# Reading a nanobody's interface with a Spiroplasma KH domain

The starting design is a nanobody that rests against both helices and strands of its target, a KH domain-containing protein from Spiroplasma.

Target sequence: MYIKIIEQLIEPILLEDIDQVEIREISKNENEVEVIILAPRAFFKKLIGKNGNIIQALSTLVNLKAEMNNQKVKVTVNELS

Starting nanobody: QVQLQESGGGLVQAGGSLRLSCAASGSISSINDVDWDRQAPGKQRELVATIFGNGSTRYADSVKGRFTISRDNAKNTVYLQMNSLKPEDTAVYYCNADIVTSSGRYRSYWGQGTQVTVSS

Numbering runs sequentially along each chain, without an antibody numbering scheme. The nanobody's CDR1 and CDR2 loops meet target Gln56, Ser59, Asn63, Glu67 and Lys72. Aspartates from CDR1 and CDR3 pair with target Lys74, and CDR3 stretches across target Ile48 and Ile55 toward Arg41.

All structures and outcomes here are computed, and none has been checked by experiment. Each variant is compared with the parent sequence, the best design so far, which changes only when a variant improves on it. Residues belong to the binder unless marked as the target's.

## Tyrosine 106 to serine

Would you expect tyrosine 106 to serine to help this binder engage the target?

Prediction: No, it should hinder engagement severely. In CDR3, Tyr106 lies against target Ile48, Ile55, Val75, Thr76 and Val77, and its backbone hydrogen-bonds to that of Val77. The variant has no reliable pose, probably because small, polar serine cannot cover this greasy patch.

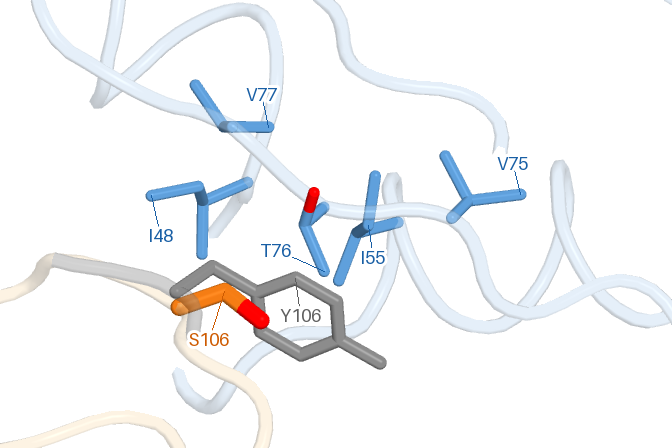
Tyrosine 106 to serine, overlaid on the parent's pose near target Ile48, Ile55 and Val77, with the old side chain gray, the new one orange and target residues blue. Each close-up shows one of several predicted models, with close polar atoms joined by dashes; the text goes by what most predictions agree on, which may be fewer bonds.

## Phenylalanine 52 to methionine, tyrosine 106 to asparagine

Is this pair likely to be harmful to binding?

Prediction: Yes, likely very harmful. The parent sets CDR2's Phe52 against target Asn63 and Lys72. With both rings gone, no dependable pose emerges. Polar asparagine plausibly shares serine's difficulty at 106, but either mutation could contribute.

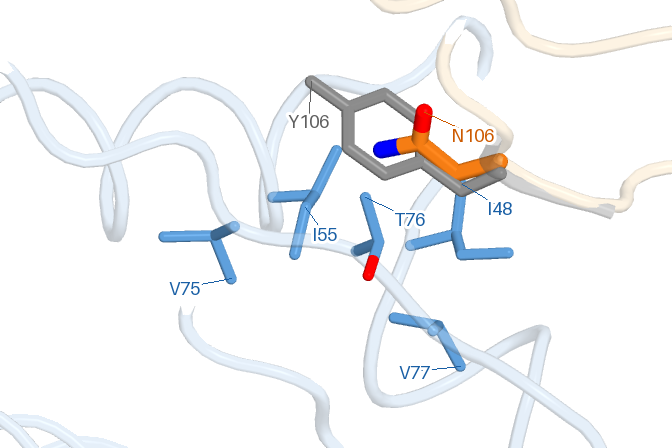
Tyrosine 106 to asparagine, overlaid on the parent's pose near target Ile48, Ile55 and Val77.

## Arginine 58 to lysine

Does the arginine 58 to lysine variant enhance binding?

Prediction: No, it reduces binding. Arg58 in CDR2 forms a salt bridge with target Glu67 and hydrogen-bonds to the backbone of target Asn63 and Gln71. Lysine only grazes target Asn70 and Gln71. Charge alone seems insufficient, perhaps because arginine's branched tip can reach several partners together.

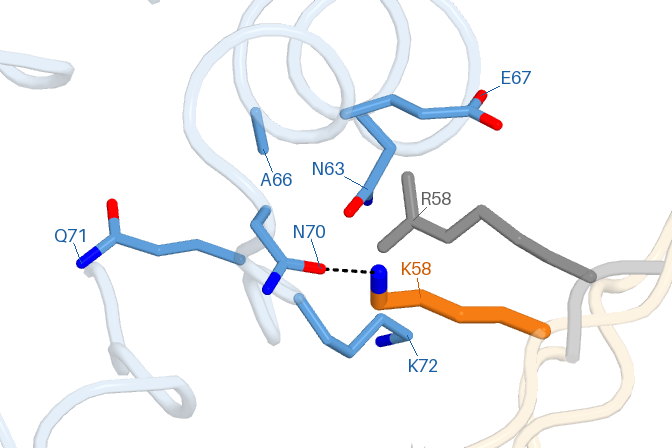
Arginine 58 to lysine near target Asn63, Glu67, Asn70 and Gln71.

## Aspartate 35 to serine, threonine 50 to isoleucine

Are these mutations likely to strengthen binding?

Prediction: No, they probably weaken it greatly. Asp35 in CDR1 and Thr50 in CDR2 both touch target Lys72, and Asp35 pairs with target Lys74. The variant's placement is uncertain. Losing that salt bridge may outweigh any relief of repulsion from nearby target Glu32, though isoleucine could also be responsible.

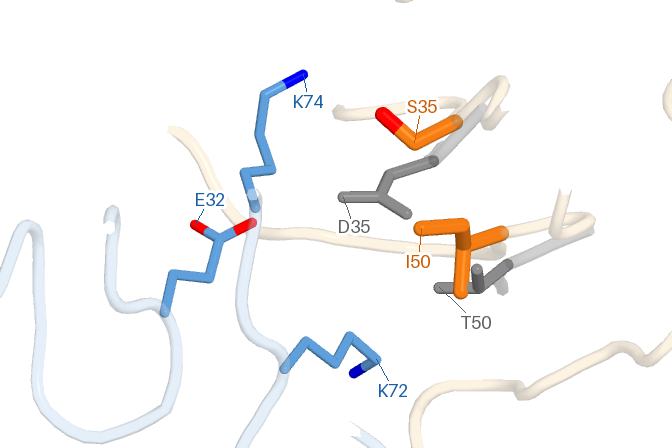
Aspartate 35 to serine and threonine 50 to isoleucine near target Glu32, Lys72 and Lys74.

## Serine 103 to aspartate

Would you expect serine 103 to aspartate to help engagement?

Prediction: Yes, it should help. This CDR3 position keeps its backbone hydrogen bond to target Arg41, while Tyr106 loses touch with target Val75. The contacts do not explain the gain, although a negative charge may suit the arginine's neighborhood. Asp103 joins the parent sequence.

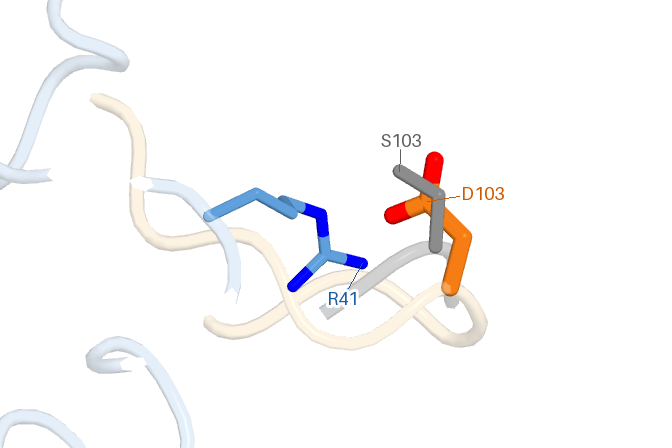
Serine 103 to aspartate beside target Arg41.

## Tyrosine 106 to valine

Is tyrosine 106 to valine likely to harm binding?

Prediction: Yes, likely very harmful. Tyr106 in this parent covers target Ile48, Ile55 and Thr76. Valine is hydrophobic but much shorter, and the variant finds no convincing pose. In this version of the loop, the ring's bulk may be needed.

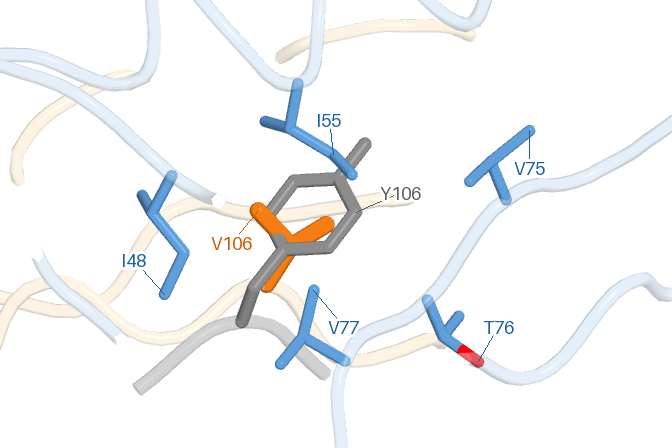
Tyrosine 106 to valine near target Ile48, Ile55 and Thr76.

## Serine 102 to valine, aspartate 103 to serine

Does this variant enhance binding?

Prediction: No, it reduces binding. Neither serine nor valine at 102 makes lasting target contact, and the backbone at 103 still bonds to target Arg41. Giving up the helpful aspartate would fit the decline, but valine's share is unknown.

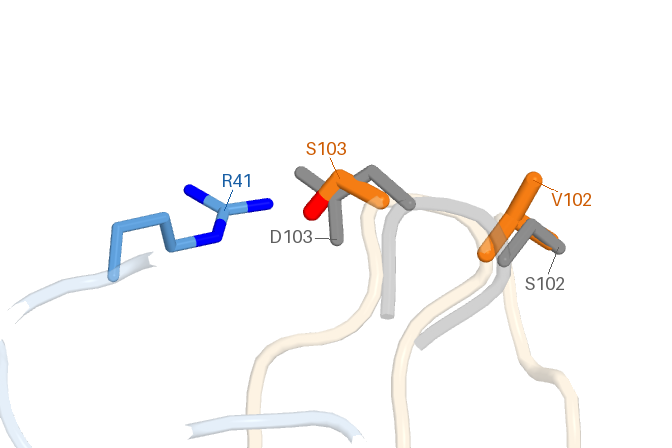
Serine 102 to valine and aspartate 103 to serine near target Arg41.

## Phenylalanine 52 to arginine

Is phenylalanine 52 to arginine likely to strengthen binding?

Prediction: No, it probably weakens it greatly. Arginine still touches target Asn63 and Lys72 and gains a salt bridge to target Glu67. However, it brings positive charge close to Lys72, and Gly53 loses its backbone hydrogen bond to target Gln56. These costs appear to exceed the new bridge's value.

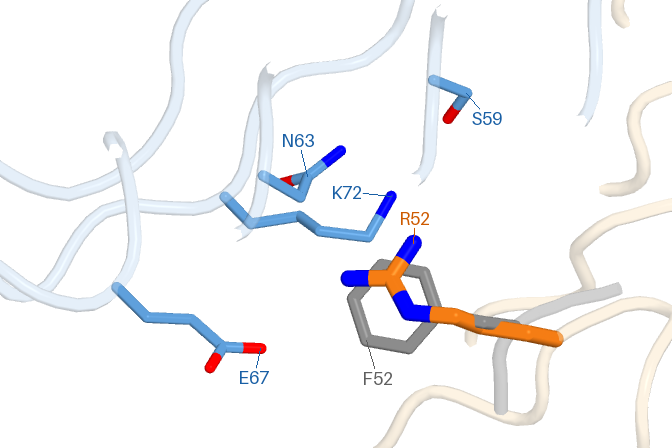
Phenylalanine 52 to arginine among target Asn63, Glu67 and Lys72.

## Aspartate 35 to glutamate, aspartate 98 to proline

Would you expect these mutations to help engagement?

Prediction: No, they should hinder it severely. Asp35 and CDR3's Asp98 both form salt bridges with target Lys74, and the variant has no trustworthy pose. Glutamate lengthens one partner, while proline removes the other's charge and constrains the backbone. Either could upset the arrangement.

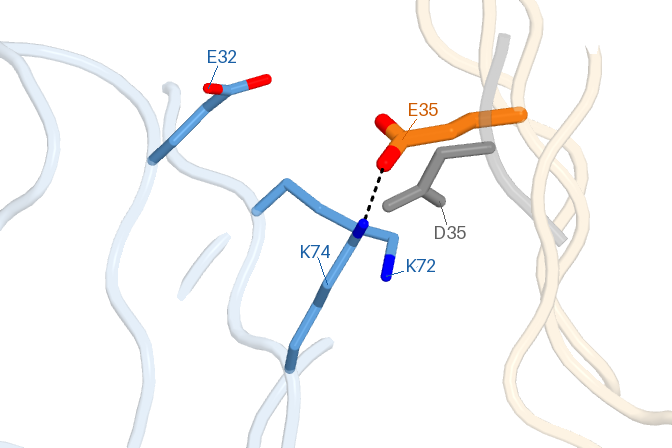
Aspartate 35 to glutamate near target Glu32, Lys72 and Lys74.

## Arginine 105 to tyrosine, tyrosine 106 to valine

Is this pair likely to harm binding?

Prediction: No, likely beneficial. Arg105 pairs with target Glu79 but sits near the like charge of target Arg41. Tyr105 removes that repulsion, keeps contact with target Arg41 and Phe44, reaches target Asn78 and hydrogen-bonds to Glu79. Val106 covers target Ile48, Ile55, Thr76 and Val77, bonding backbone to backbone with Val77.

Valine alone fares badly in the same parent, so Tyr105 makes the difference, perhaps by holding the loop where a shorter side chain can fit. Both mutations enter the parent sequence.

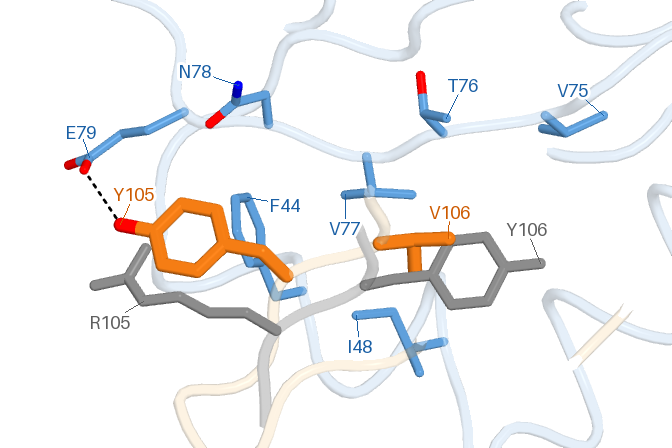
Arginine 105 to tyrosine and tyrosine 106 to valine near target Phe44, Ile48, Val77 and Glu79.

## Asparagine 32 to glycine, valine 106 to alanine

Does this variant enhance binding?

Prediction: No, it sharply reduces binding. Asn32 in CDR1 touches target Gln56, and Val106 occupies the hydrophobic patch. Neither replacement holds any steady contact, and Tyr105 loses target Asn78. Both side chains may simply be too small, though their effects cannot be separated.

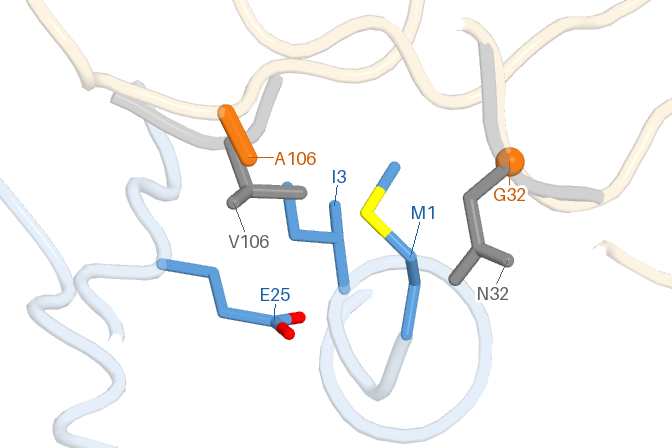
Asparagine 32 to glycine and valine 106 to alanine, with the parent overlaid on the variant's pose and target Met1, Ile3 and Glu25 drawn.

## Arginine 58 to threonine, aspartate 103 to lysine

Are these mutations likely to strengthen binding?

Prediction: No, they probably weaken it greatly, leaving no reliable pose. Threonine is likely too short to replace Arg58's contacts with target Glu67 and Gln71. Lysine puts positive charge where Asp103 meets target Arg41. Both are plausible liabilities.

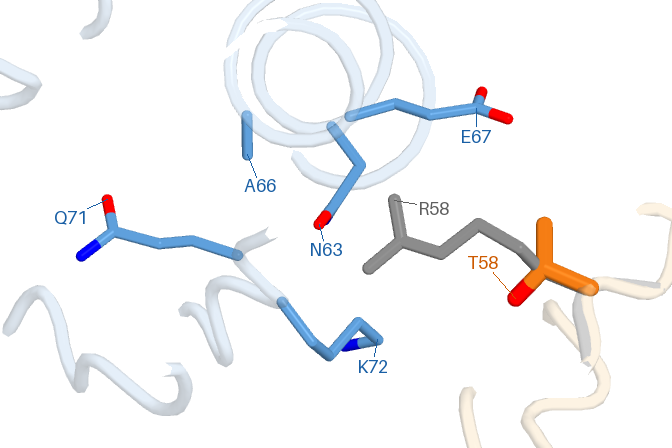
Arginine 58 to threonine, overlaid on the parent's pose near target Glu67 and Gln71.

## Glycine 104 to aspartate

Would you expect glycine 104 to aspartate to help engagement?

Prediction: No, engagement seems about the same. Gly104 in CDR3 only brushes target Arg41, Phe44 and Ile48, whereas aspartate forms a salt bridge with target Lys45. The cost of shedding water from the charges may cancel that gain. The parent keeps glycine.

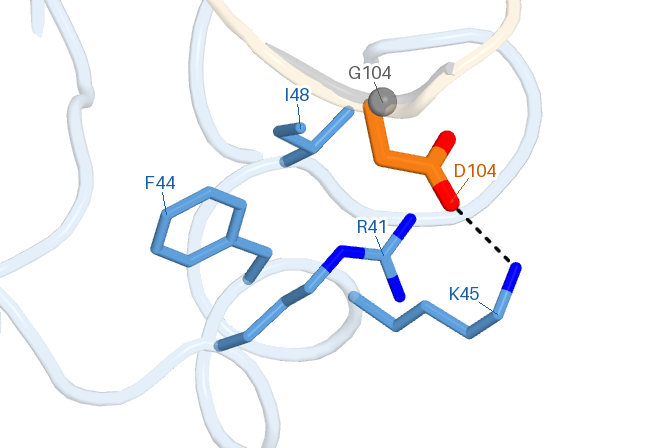
Glycine 104 to aspartate near target Arg41, Phe44, Lys45 and Ile48.

## Aspartate 35 to tryptophan, tyrosine 105 to aspartate

Is this pair likely to harm binding?

Prediction: Yes, likely very harmful, with no settled pose. Bulky tryptophan replaces a salt-bridge partner of target Lys74. Aspartate removes the ring lying against target Phe44 and could repel target Glu79. Either mismatch might suffice.

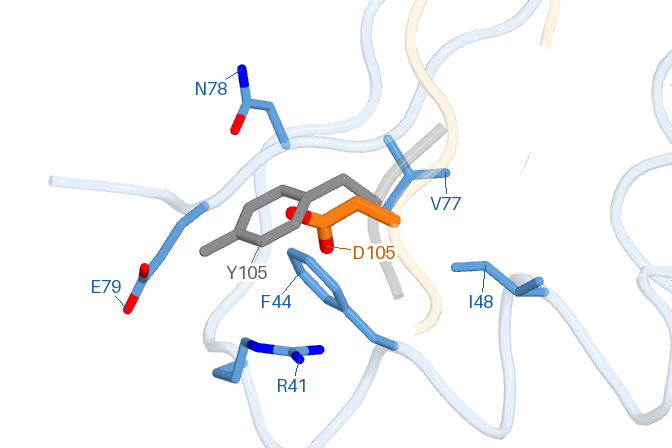
Tyrosine 105 to aspartate, overlaid on the parent's pose near target Arg41, Phe44 and Glu79.

## Threonine 50 to serine, glycine 104 to serine

Does this variant enhance binding?

Prediction: No, it sharply reduces binding, and its placement is uncertain. Thr50 rests against target Lys72, so losing its methyl group could matter. Gly104 makes only glancing contact and tolerates aspartate. The contacts do not explain so large a loss.

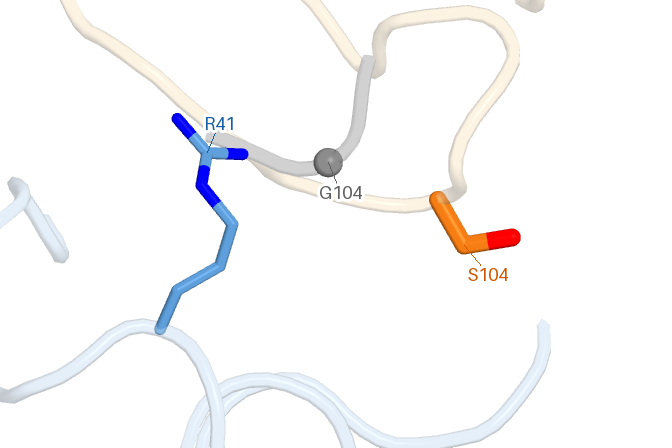
Glycine 104 to serine near target Arg41.

## Valine 100 to isoleucine, glycine 104 to aspartate

Are these mutations likely to strengthen binding?

Prediction: Yes, likely. In CDR3, Val100 touches target Ile48, and the longer isoleucine also reaches target Ile55. Asp104 pairs with target Lys45 and now lies against target Phe44. Since aspartate alone is neutral, isoleucine appears to tip the balance, on its own or in partnership. The parent sequence takes both.

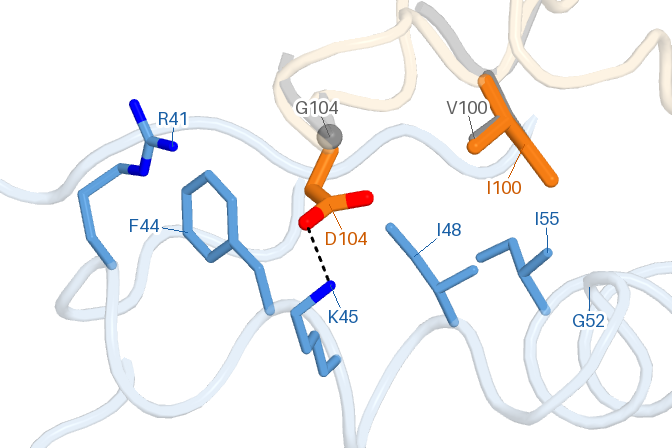
Valine 100 to isoleucine and glycine 104 to aspartate near target Phe44, Lys45, Ile48 and Ile55.

## Aspartate 104 to glycine, valine 106 to tyrosine

Would you expect these two reversions to help engagement?

Prediction: No, they should hinder it severely. Tyr106 keeps valine's contacts and adds target Val75, but glycine gives up the bridge to target Lys45. Ile100 also loses target Ile55, and Tyr105 loses target Asn78. The large ring may crowd its new neighbors, though glycine could share the blame.

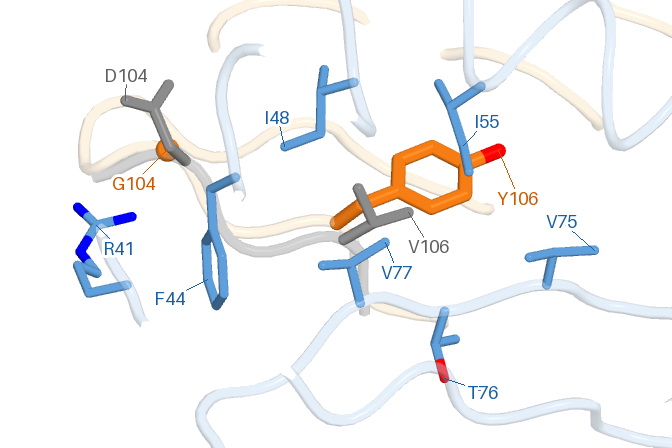
Aspartate 104 to glycine and valine 106 to tyrosine near target Phe44, Ile48, Ile55 and Val75.

## Arginine 58 to asparagine, tyrosine 105 to phenylalanine

Is this pair likely to harm binding?

Prediction: Yes, likely very harmful. Asn58 scarcely reaches target Glu67 and lacks arginine's bond to the target Gln71 backbone. Phe105 preserves the ring's packing but has no hydroxyl for target Glu79. Either lost hydrogen bond may matter.

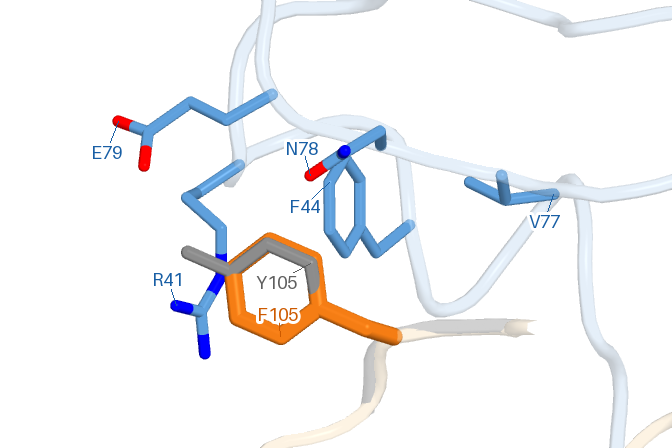
Tyrosine 105 to phenylalanine near target Arg41, Phe44, Asn78 and Glu79.

## Phenylalanine 52 to tyrosine, glycine 53 to phenylalanine

Does this variant enhance binding?

Prediction: No, it sharply reduces binding. Tyr52 retains contact with target Asn63 and Lys72 and adds a hydrogen bond to target Glu67. Phe53 leans on target Gln56 in place of glycine's backbone hydrogen bond. Replacing glycine may strain CDR2, but the contacts alone do not account for the drop.

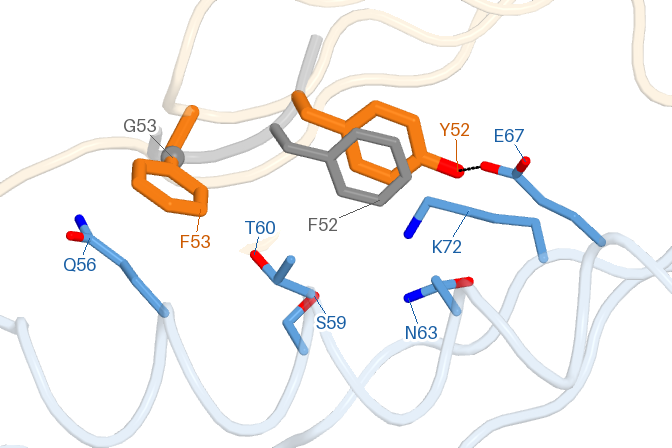
Phenylalanine 52 to tyrosine and glycine 53 to phenylalanine near target Gln56, Asn63, Glu67 and Lys72.

## The resulting design

The best design carries valine 100 to isoleucine, serine 103 to aspartate, glycine 104 to aspartate, arginine 105 to tyrosine and tyrosine 106 to valine, all in CDR3. Its predicted binding is far better than the starting design's, and its interface is modelled with confidence.

Final nanobody: QVQLQESGGGLVQAGGSLRLSCAASGSISSINDVDWDRQAPGKQRELVATIFGNGSTRYADSVKGRFTISRDNAKNTVYLQMNSLKPEDTAVYYCNADIITSDDYVRSYWGQGTQVTVSS

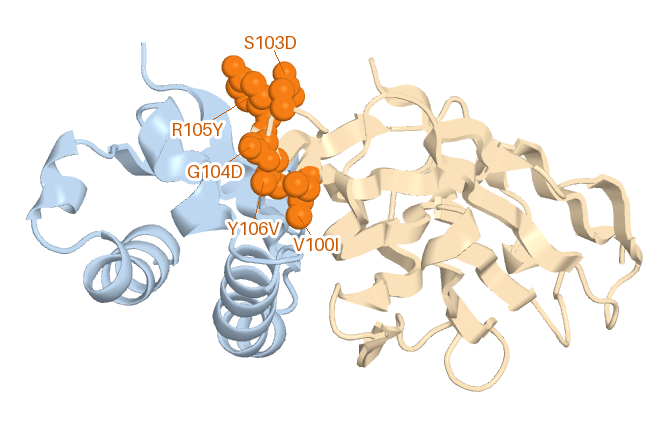
The final complex, with the target pale blue, the binder pale orange and side chains that differ from the start as orange spheres.

## What this target wants from a binder

The predictions favor hydrophobic side chains over target Ile48 and Ile55, sized to suit their neighbors. Ile100 and Val106 serve here, with the backbone at 106 bonded to target Val77. Valine is favored only alongside Tyr105, whose ring meets target Arg41 and Phe44 and whose hydroxyl can bond to target Glu79. Very small or small polar residues at 106 are disfavored.

Around the target's positive charges, the predictions favor acids: Asp33 at Lys72, Asp35 and Asp98 at Lys74, Asp103 near Arg41 and, in company with Ile100, Asp104 at Lys45. In CDR2 they favor keeping Thr50 and Phe52 against target Lys72, Gly53 beside target Gln56, and Arg58 reaching target Glu67 and Gln71, although several of these positions change only in pairs.

The modelled results argue against shortening Arg58, placing positive charge beside target Lys72 or Arg41, and assuming that an extra salt bridge or hydrogen bond is a gain by itself.